Target, a cytochrome c from Gammaproteobacteria: MTHSFFRTVIITLMLSPGAFAAEPAQTGNAHDARQAIVLDSEERAVVLTEMRIFLQSVQQVTEGISNDDMDRVATAARQSGRNAQGAMPASLPGKLPVAFKKLGFDTHAKFDALALDAEQLGDGGHALEQLGQLLNNCVTCHAAFRFEVSAGEHPDAAR

Starting minibinder, 65 residues: MSELMYKMGEELYEEMKDKFPELSKGAFIWRFMNLADILEDDPEPTDEKEARKRYESVRKYLEKQ

A model of the two together, with the target as the first chain:
Amino acid sequence: MTHSFFRTVIITLMLSPGAFAAEPAQTGNAHDARQAIVLDSEERAVVLTEMRIFLQSVQQVTEGISNDDMDRVATAARQSGRNAQGAMPASLPGKLPVAFKKLGFDTHAKFDALALDAEQLGDGGHALEQLGQLLNNCVTCHAAFRFEVSAGEHPDAAR
Amino acid sequence: MSELMYKMGEELYEEMKDKFPELSKGAFIWRFMNLADILEDDPEPTDEKEARKRYESVRKYLEKQ
Repeated sequence: MTHSFFRTVIITLMLSPGAFAAEPAQTGNAHDARQAIVLDSEERAVVLTEMRIFLQSVQQVTEGISNDDMDRVATAARQSGRNAQGAMPASLPGKLPVAFKKLGFDTHAKFDALALDAEQLGDGGHALEQLGQLLNNCVTCHAAFRFEVSAGEHPDAAR
Repeated sequence: MSELMYKMGEELYEEMKDKFPELSKGAFIWRFMNLADILEDDPEPTDEKEARKRYESVRKYLEKQ
């Protein structure tokens, strides 16, 4: 009878997380967890102009639905469709996160769908439902992203 | 790489501009550069081979419009 007592020493290594952990790509504002998008003044102005046009289209679609004026709804929605986008600085696409670009592209597509359905169906209830789905994109994007102006620029983009 | 993608957008615009008469050159290039990243779900190509692949993907997408 041969009995060997092997004492197995189990060394549990408590590995600290984080020696090689990648942190989220944020420029860091402890009061605002949104992902910062760093733009120069011209790039920021172009994006903010598009945001104002989106808001105008939303207001006009809402008013058109309220008045049962589906021709106005269609015209207003098409103002922010895919064919309404203007020229952008060549440097801008590379600075925008892919998720930001997906939301923008989908928002323009939803405005086109709203315009088409307003023309074809003339149904204010359906248009209002489409507007609500479109506005989910606005809420999602504005909850996820903020703009910062490049170093040496005015800090308004931090808002 | 953004310069390469912009140049590719210009090349595609010259090929397809008659299909998109409502778009200025700049607006077309903007759509191309956004779609190049969106269709791959990735912010930028890593080399010219990938950039050319994205060019072809966007061309196919736009041909169906």

The site runs from target R82 to F105: a helical stretch bearing R82, N83 and Q85, a largely nonpolar loop, then P93 and a helical surface presenting V98, K101, K102 and F105. Residues in this range are always the target's, and mutations are always the binder's. Structures and binding outcomes alike are computed rather than measured. Each candidate is compared with the reference, the best design so far.

## A27G

Binder A27, in helix 2, rests against target G86. Would A27G hurt the binder's grip?

Result: No, the predicted grip improves greatly, and this becomes the reference. G27 only grazes Q85, G86 and A87. Losing the methyl may ease the fit in this particular setting, though the contacts do not establish why.

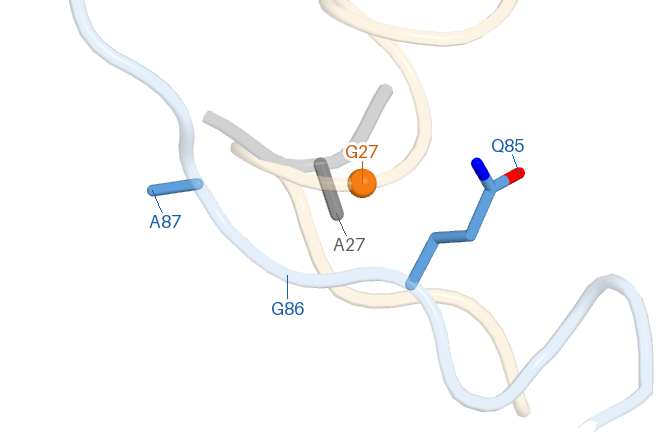
A27G beside target Q85, G86 and A87, with old side chains gray, new ones orange and target residues blue. These views use one predicted model apiece and draw its polar contacts as dashes; the text goes by what most predictions agree on, which may be fewer bonds.

## M33I/E44D

Binder M33 lies against target P93, and loop residue E44 against G94. Is M33I/E44D a good idea for binding?

Result: A bad one; predicted binding drops sharply. No reliable bound arrangement emerges, and neither mutation can be singled out.

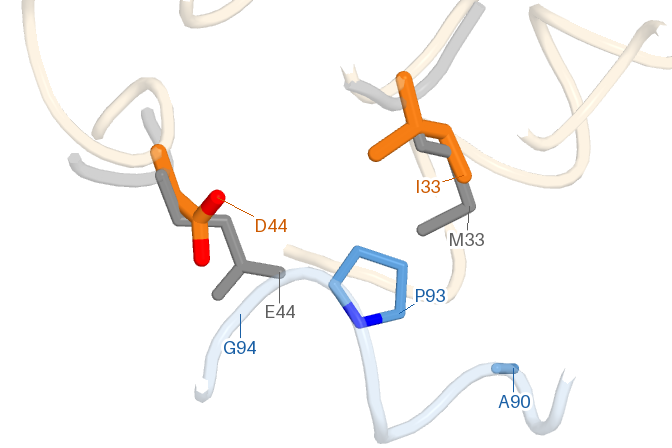
M33I/E44D near target A90, P93 and G94.

## S2A

Binder S2, in helix 1, just brushes A90 and S91. What happens if we introduce S2A?

Result: Predicted binding stays about level, and the reference stands. A2 still brushes A90, suggesting that the hydroxyl contributes little.

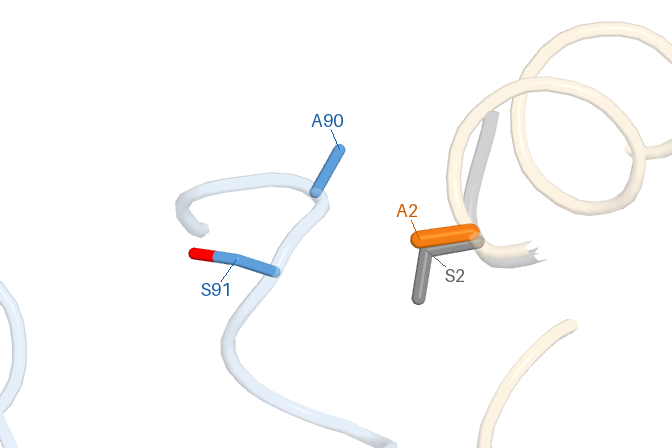
S2A beside target A90 and S91.

## Y6Q/L23F

Binder Y6, in helix 1, contacts A90, and loop residue L23 contacts N83. Is Y6Q/L23F likely to be harmful?

Result: Yes, predicted binding weakens. Q6 keeps A90, while F23 lies against R82. Binder R31 gains contact with F105 but loses its hydrogen bond to the R82 backbone and sits near that residue's positive charge, so repulsion may contribute.

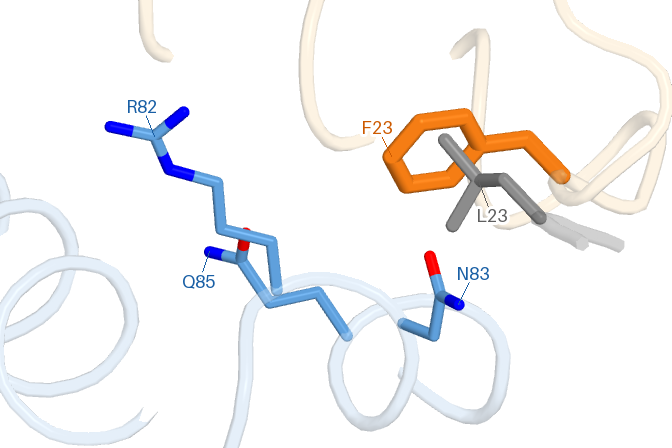
L23F near target R82, N83 and Q85.

## I38V/E44L

Binder I38, in helix 2, nestles among K101, K102 and F105, while E44 meets G94. Would you expect I38V/E44L to loosen the hold?

Result: Yes, the modelled hold is far looser, with no dependable placement. Either the smaller side chain or the lost charge could be responsible.

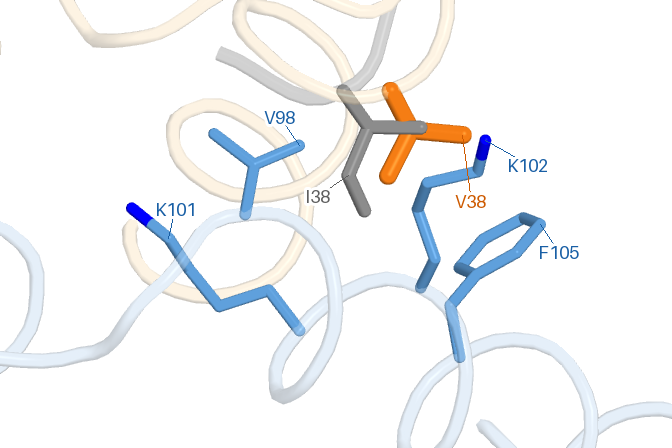
I38V among target V98, K101, K102 and F105.

## R31F/D41F

Binder R31, in helix 2, hydrogen-bonds to the R82 backbone, and loop residue D41 forms a salt bridge with K102. Would R31F/D41F hurt the grip?

Result: Yes, severely in the prediction, and the binder's position becomes uncertain. Phenylalanine can supply neither polar interaction, which may explain the loss.

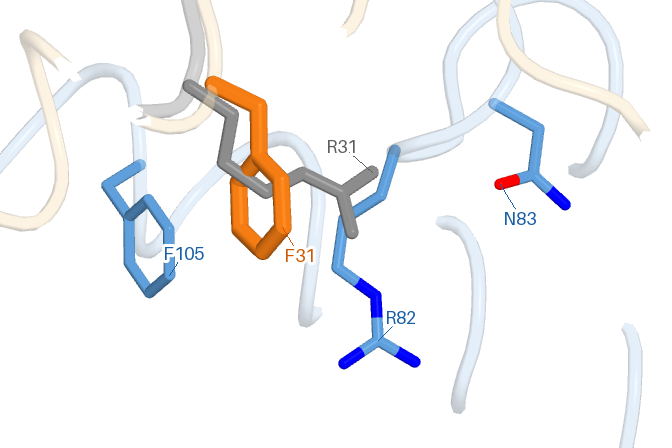
R31F laid onto the earlier design's pose, near target R82, N83 and F105.

## W30Y/D37Y

In helix 2, binder W30 contacts Q85, M88, L92, P93 and L96, while D37 pairs with K101. Is W30Y/D37Y a good idea or a bad one?

Result: Bad; computed binding falls steeply, without a convincing complex. Shrinking the central ring and removing a salt bridge could each be costly.

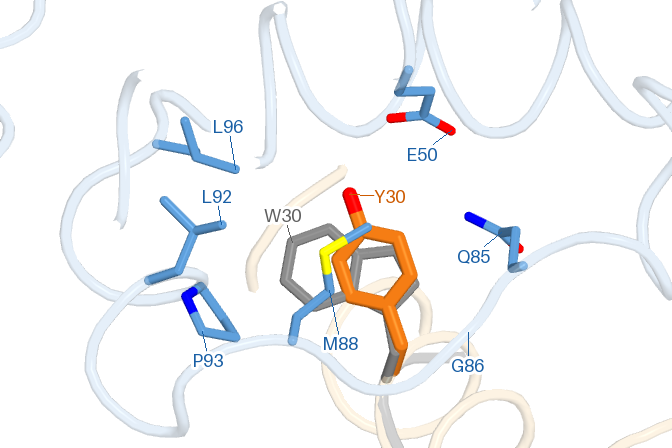
W30Y laid onto the earlier design's pose, with target residues including Q85, M88, L92, P93 and L96.

## L35I/P43L

Binder L35, in helix 2, leans on F105, and loop residue P43 grazes V98. What happens with L35I/P43L?

Result: Predicted binding decreases greatly, and no trustworthy arrangement appears. Isoleucine's branching may disturb the helix, or losing proline may slacken the loop.

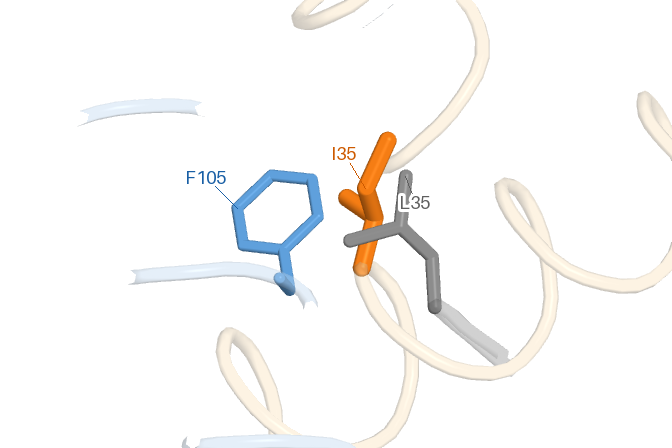
L35I beside target F105.

## D37E

Binder D37 lies against K101 and forms a salt bridge with it. Is D37E likely to harm binding?

Result: Yes, the predicted harm is large, and the binder cannot be placed reliably. Since the charge is unchanged, aspartate's shorter reach probably matters.

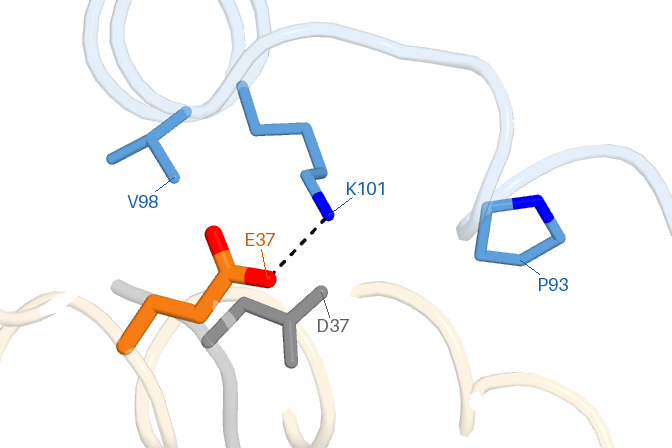
D37E near target P93, V98 and K101.

## M33L

Binder M33 extends from helix 2 onto P93. Would you expect M33L to loosen the hold?

Result: Yes, the computed hold loosens greatly. L33 still meets P93, so the contacts do not explain this. Methionine's flexible, unbranched chain may fit better.

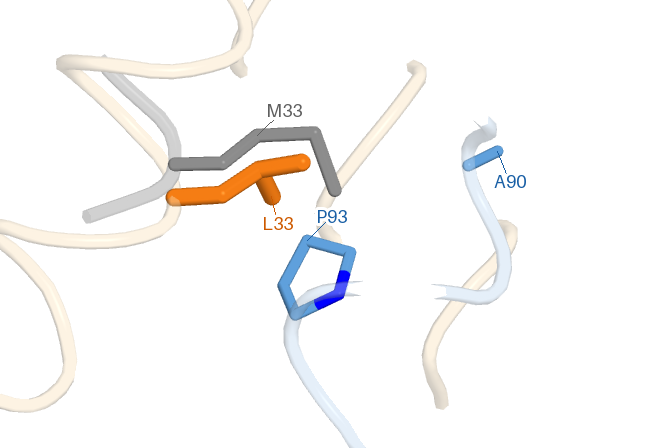
M33L beside target A90 and P93.

## E22A

Binder loop residue E22 touches N83 and hydrogen-bonds to it. Would E22A hurt the grip?

Result: No, binding is predicted to hold roughly steady, and the reference stays. A22 keeps the contact without the hydrogen bond, suggesting that this bond adds little.

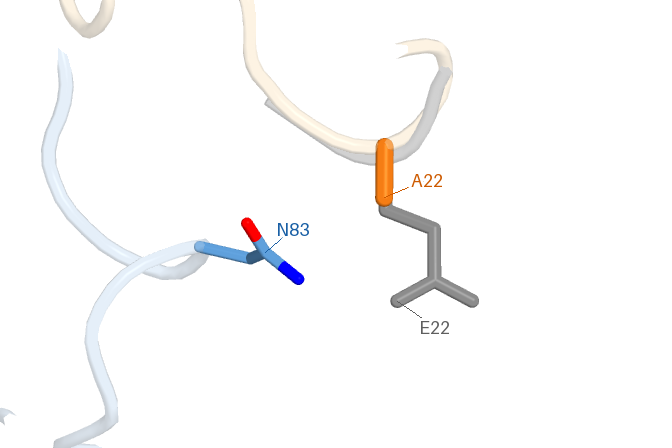
E22A beside target N83.

## I29T

Binder I29, in helix 2, makes no consistent contact with the target. Is I29T a good idea?

Result: No, predicted affinity drops. T29 also stays clear of the target, so contacts offer no explanation. A smaller, polar residue may support the binder's fold less well.

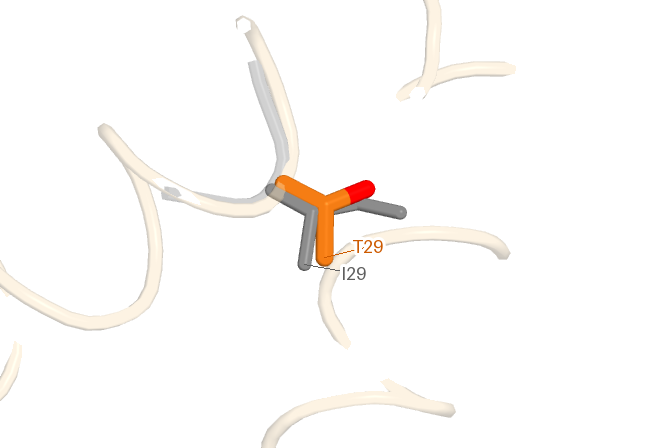
I29T, with no target residue close enough to draw.

## N34I

Binder N34, midway along helix 2, rests on K101. What happens if we introduce N34I?

Result: Predicted binding increases, and N34I joins A27G in the reference. I34 retains the contact, and its compact nonpolar surface may better suit the lysine's hydrocarbon stem.

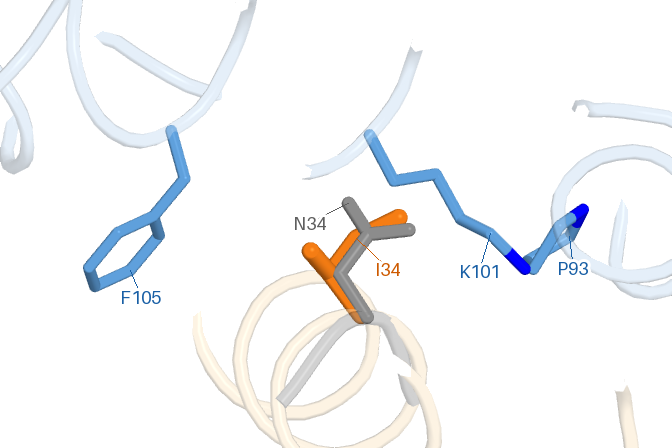
N34I near target P93, K101 and F105.

## Y6K/R31D

Binder Y6 touches A90, while R31 lies against R82 and bonds to its backbone. Is Y6K/R31D likely to be harmful?

Result: No, it is predicted to help, and both mutations enter the reference. K6 keeps A90; D31 forms a salt bridge with R82 and touches F105. Binder E22 and S24 gain backbone hydrogen bonds to N83, and L23 meets R82. Pairing opposite charges plausibly helps, although R31D is not tested alone.

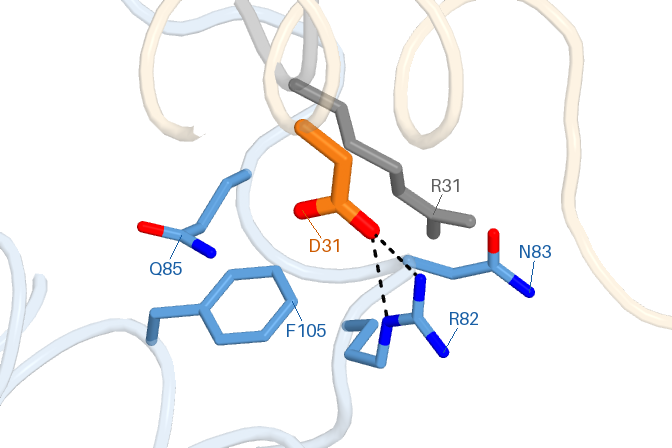
R31D near target R82, N83, Q85 and F105.

## S2V/L35I

Binder S2 skims A90 and S91, and L35 contacts F105. Would you expect S2V/L35I to loosen the hold?

Result: Yes, the modelled hold loosens. V2 sits more fully against A90 and S91, and I35 keeps F105, so no lost contact explains it. Both candidates containing L35I fare worse, which casts suspicion on it without isolating it.

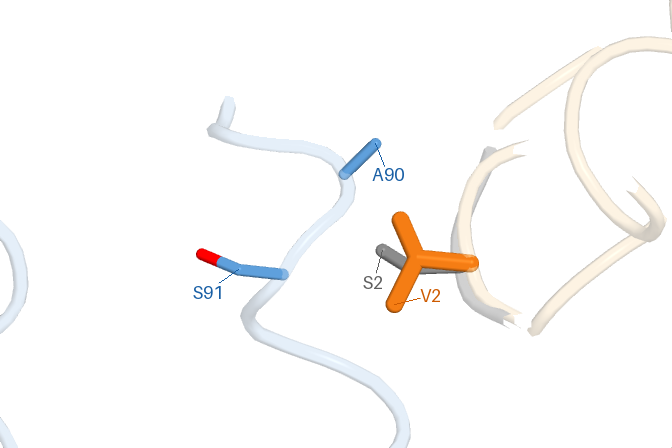
S2V beside target A90 and S91.

## I34Y

Binder I34 now touches P93, K101 and F105. Would I34Y hurt the grip?

Result: Yes, it weakens predicted binding. Y34 trades P93 for M88 and L96, and new hydrogen bonds form to the target loop's backbone. However, binder W30 loses L92, P93 and its hydrogen bond to Q85. The larger ring may unseat its neighbour.

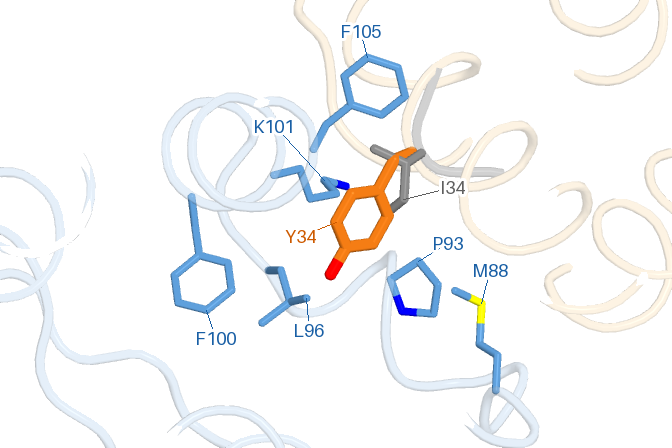
I34Y among target M88, P93, L96, F100, K101 and F105.

## M16F/W30V

Binder M16, in helix 1, has no lasting target contact; W30 bonds to Q85 and covers M88, L92 and P93. Is M16F/W30V a good idea or a bad one?

Result: Bad; predicted affinity plunges. V30 retains only M88, F16 stays off the interface, and binder K6 and E44 lose A90 and G94, respectively. Losing tryptophan's broad surface is the likelier cause, though M16F could disturb the fold.

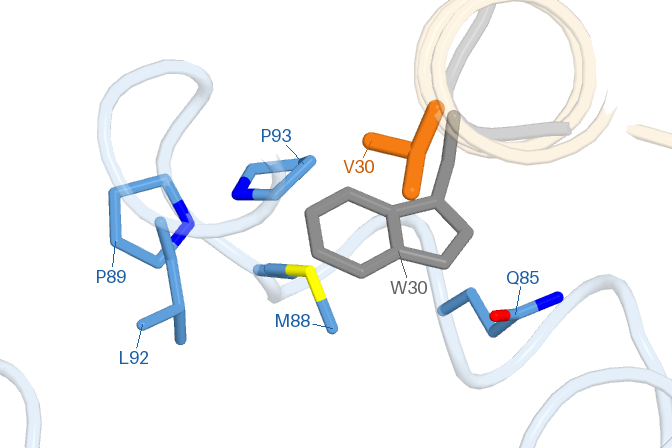
W30V near target Q85, M88, P89, L92 and P93.

## G27A/T46S

Binder G27 lightly brushes R82, N83 and G86, while loop residue T46 has no regular target partner. What happens with G27A/T46S?

Result: Predicted binding increases, and both mutations are kept. A27 now rests on N83 rather than G86, binder P43 settles against V98, and S46 remains off the interface. Intervening mutations may have given the methyl a better position, but T46S could also contribute.

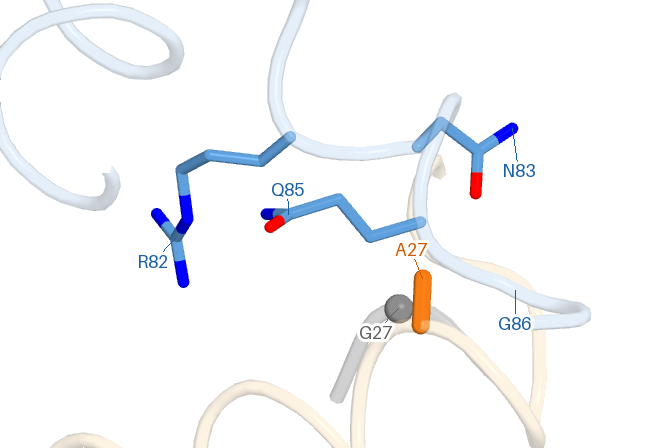
G27A beside target R82, N83, Q85 and G86.

## What the target wants

The best design carries Y6K/R31D/N34I/T46S, with alanine restored at position 27. Its interface is confidently modelled, and its predicted binding is far better than the starting design's.

Final sequence: MSELMKKMGEELYEEMKDKFPELSKGAFIWDFMILADILEDDPEPSDEKEARKRYESVRKYLEKQ

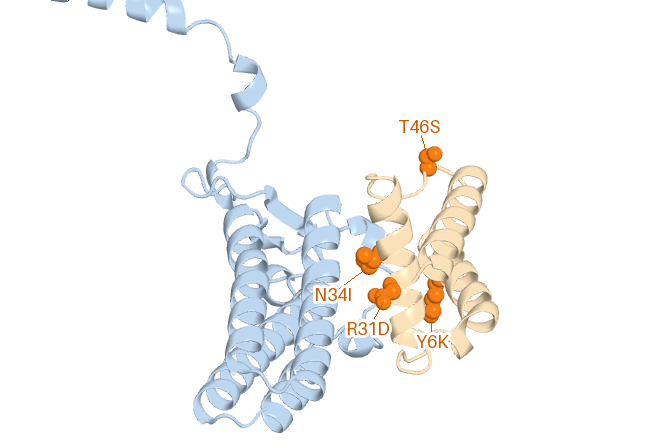
The final complex, target pale blue and binder pale orange, with side chains that differ from the start as orange spheres.

The predictions favor a nonpolar core on binder helix 2: broad W30 across M88, L92 and P93, flexible M33 on P93, compact I34 against K101, and L35 and I38 on F105. Around it, they favor aspartates facing positive charges: D31 with R82, D37 with K101 and D41 with K102. Binder E22 and S24 offer backbone hydrogen bonds to N83, and position 27 is small, with glycine or alanine apparently preferred according to its surroundings.

Single mutations argue against lengthening D37, branching M33, placing tyrosine at 34 or making I29 polar. The case for W30, D31, L35, I38 and D41 rests on paired mutations and is less certain. Above all, the predictions favor exact shape, since even a substitution that preserves charge or hydrophobicity can cost a great deal.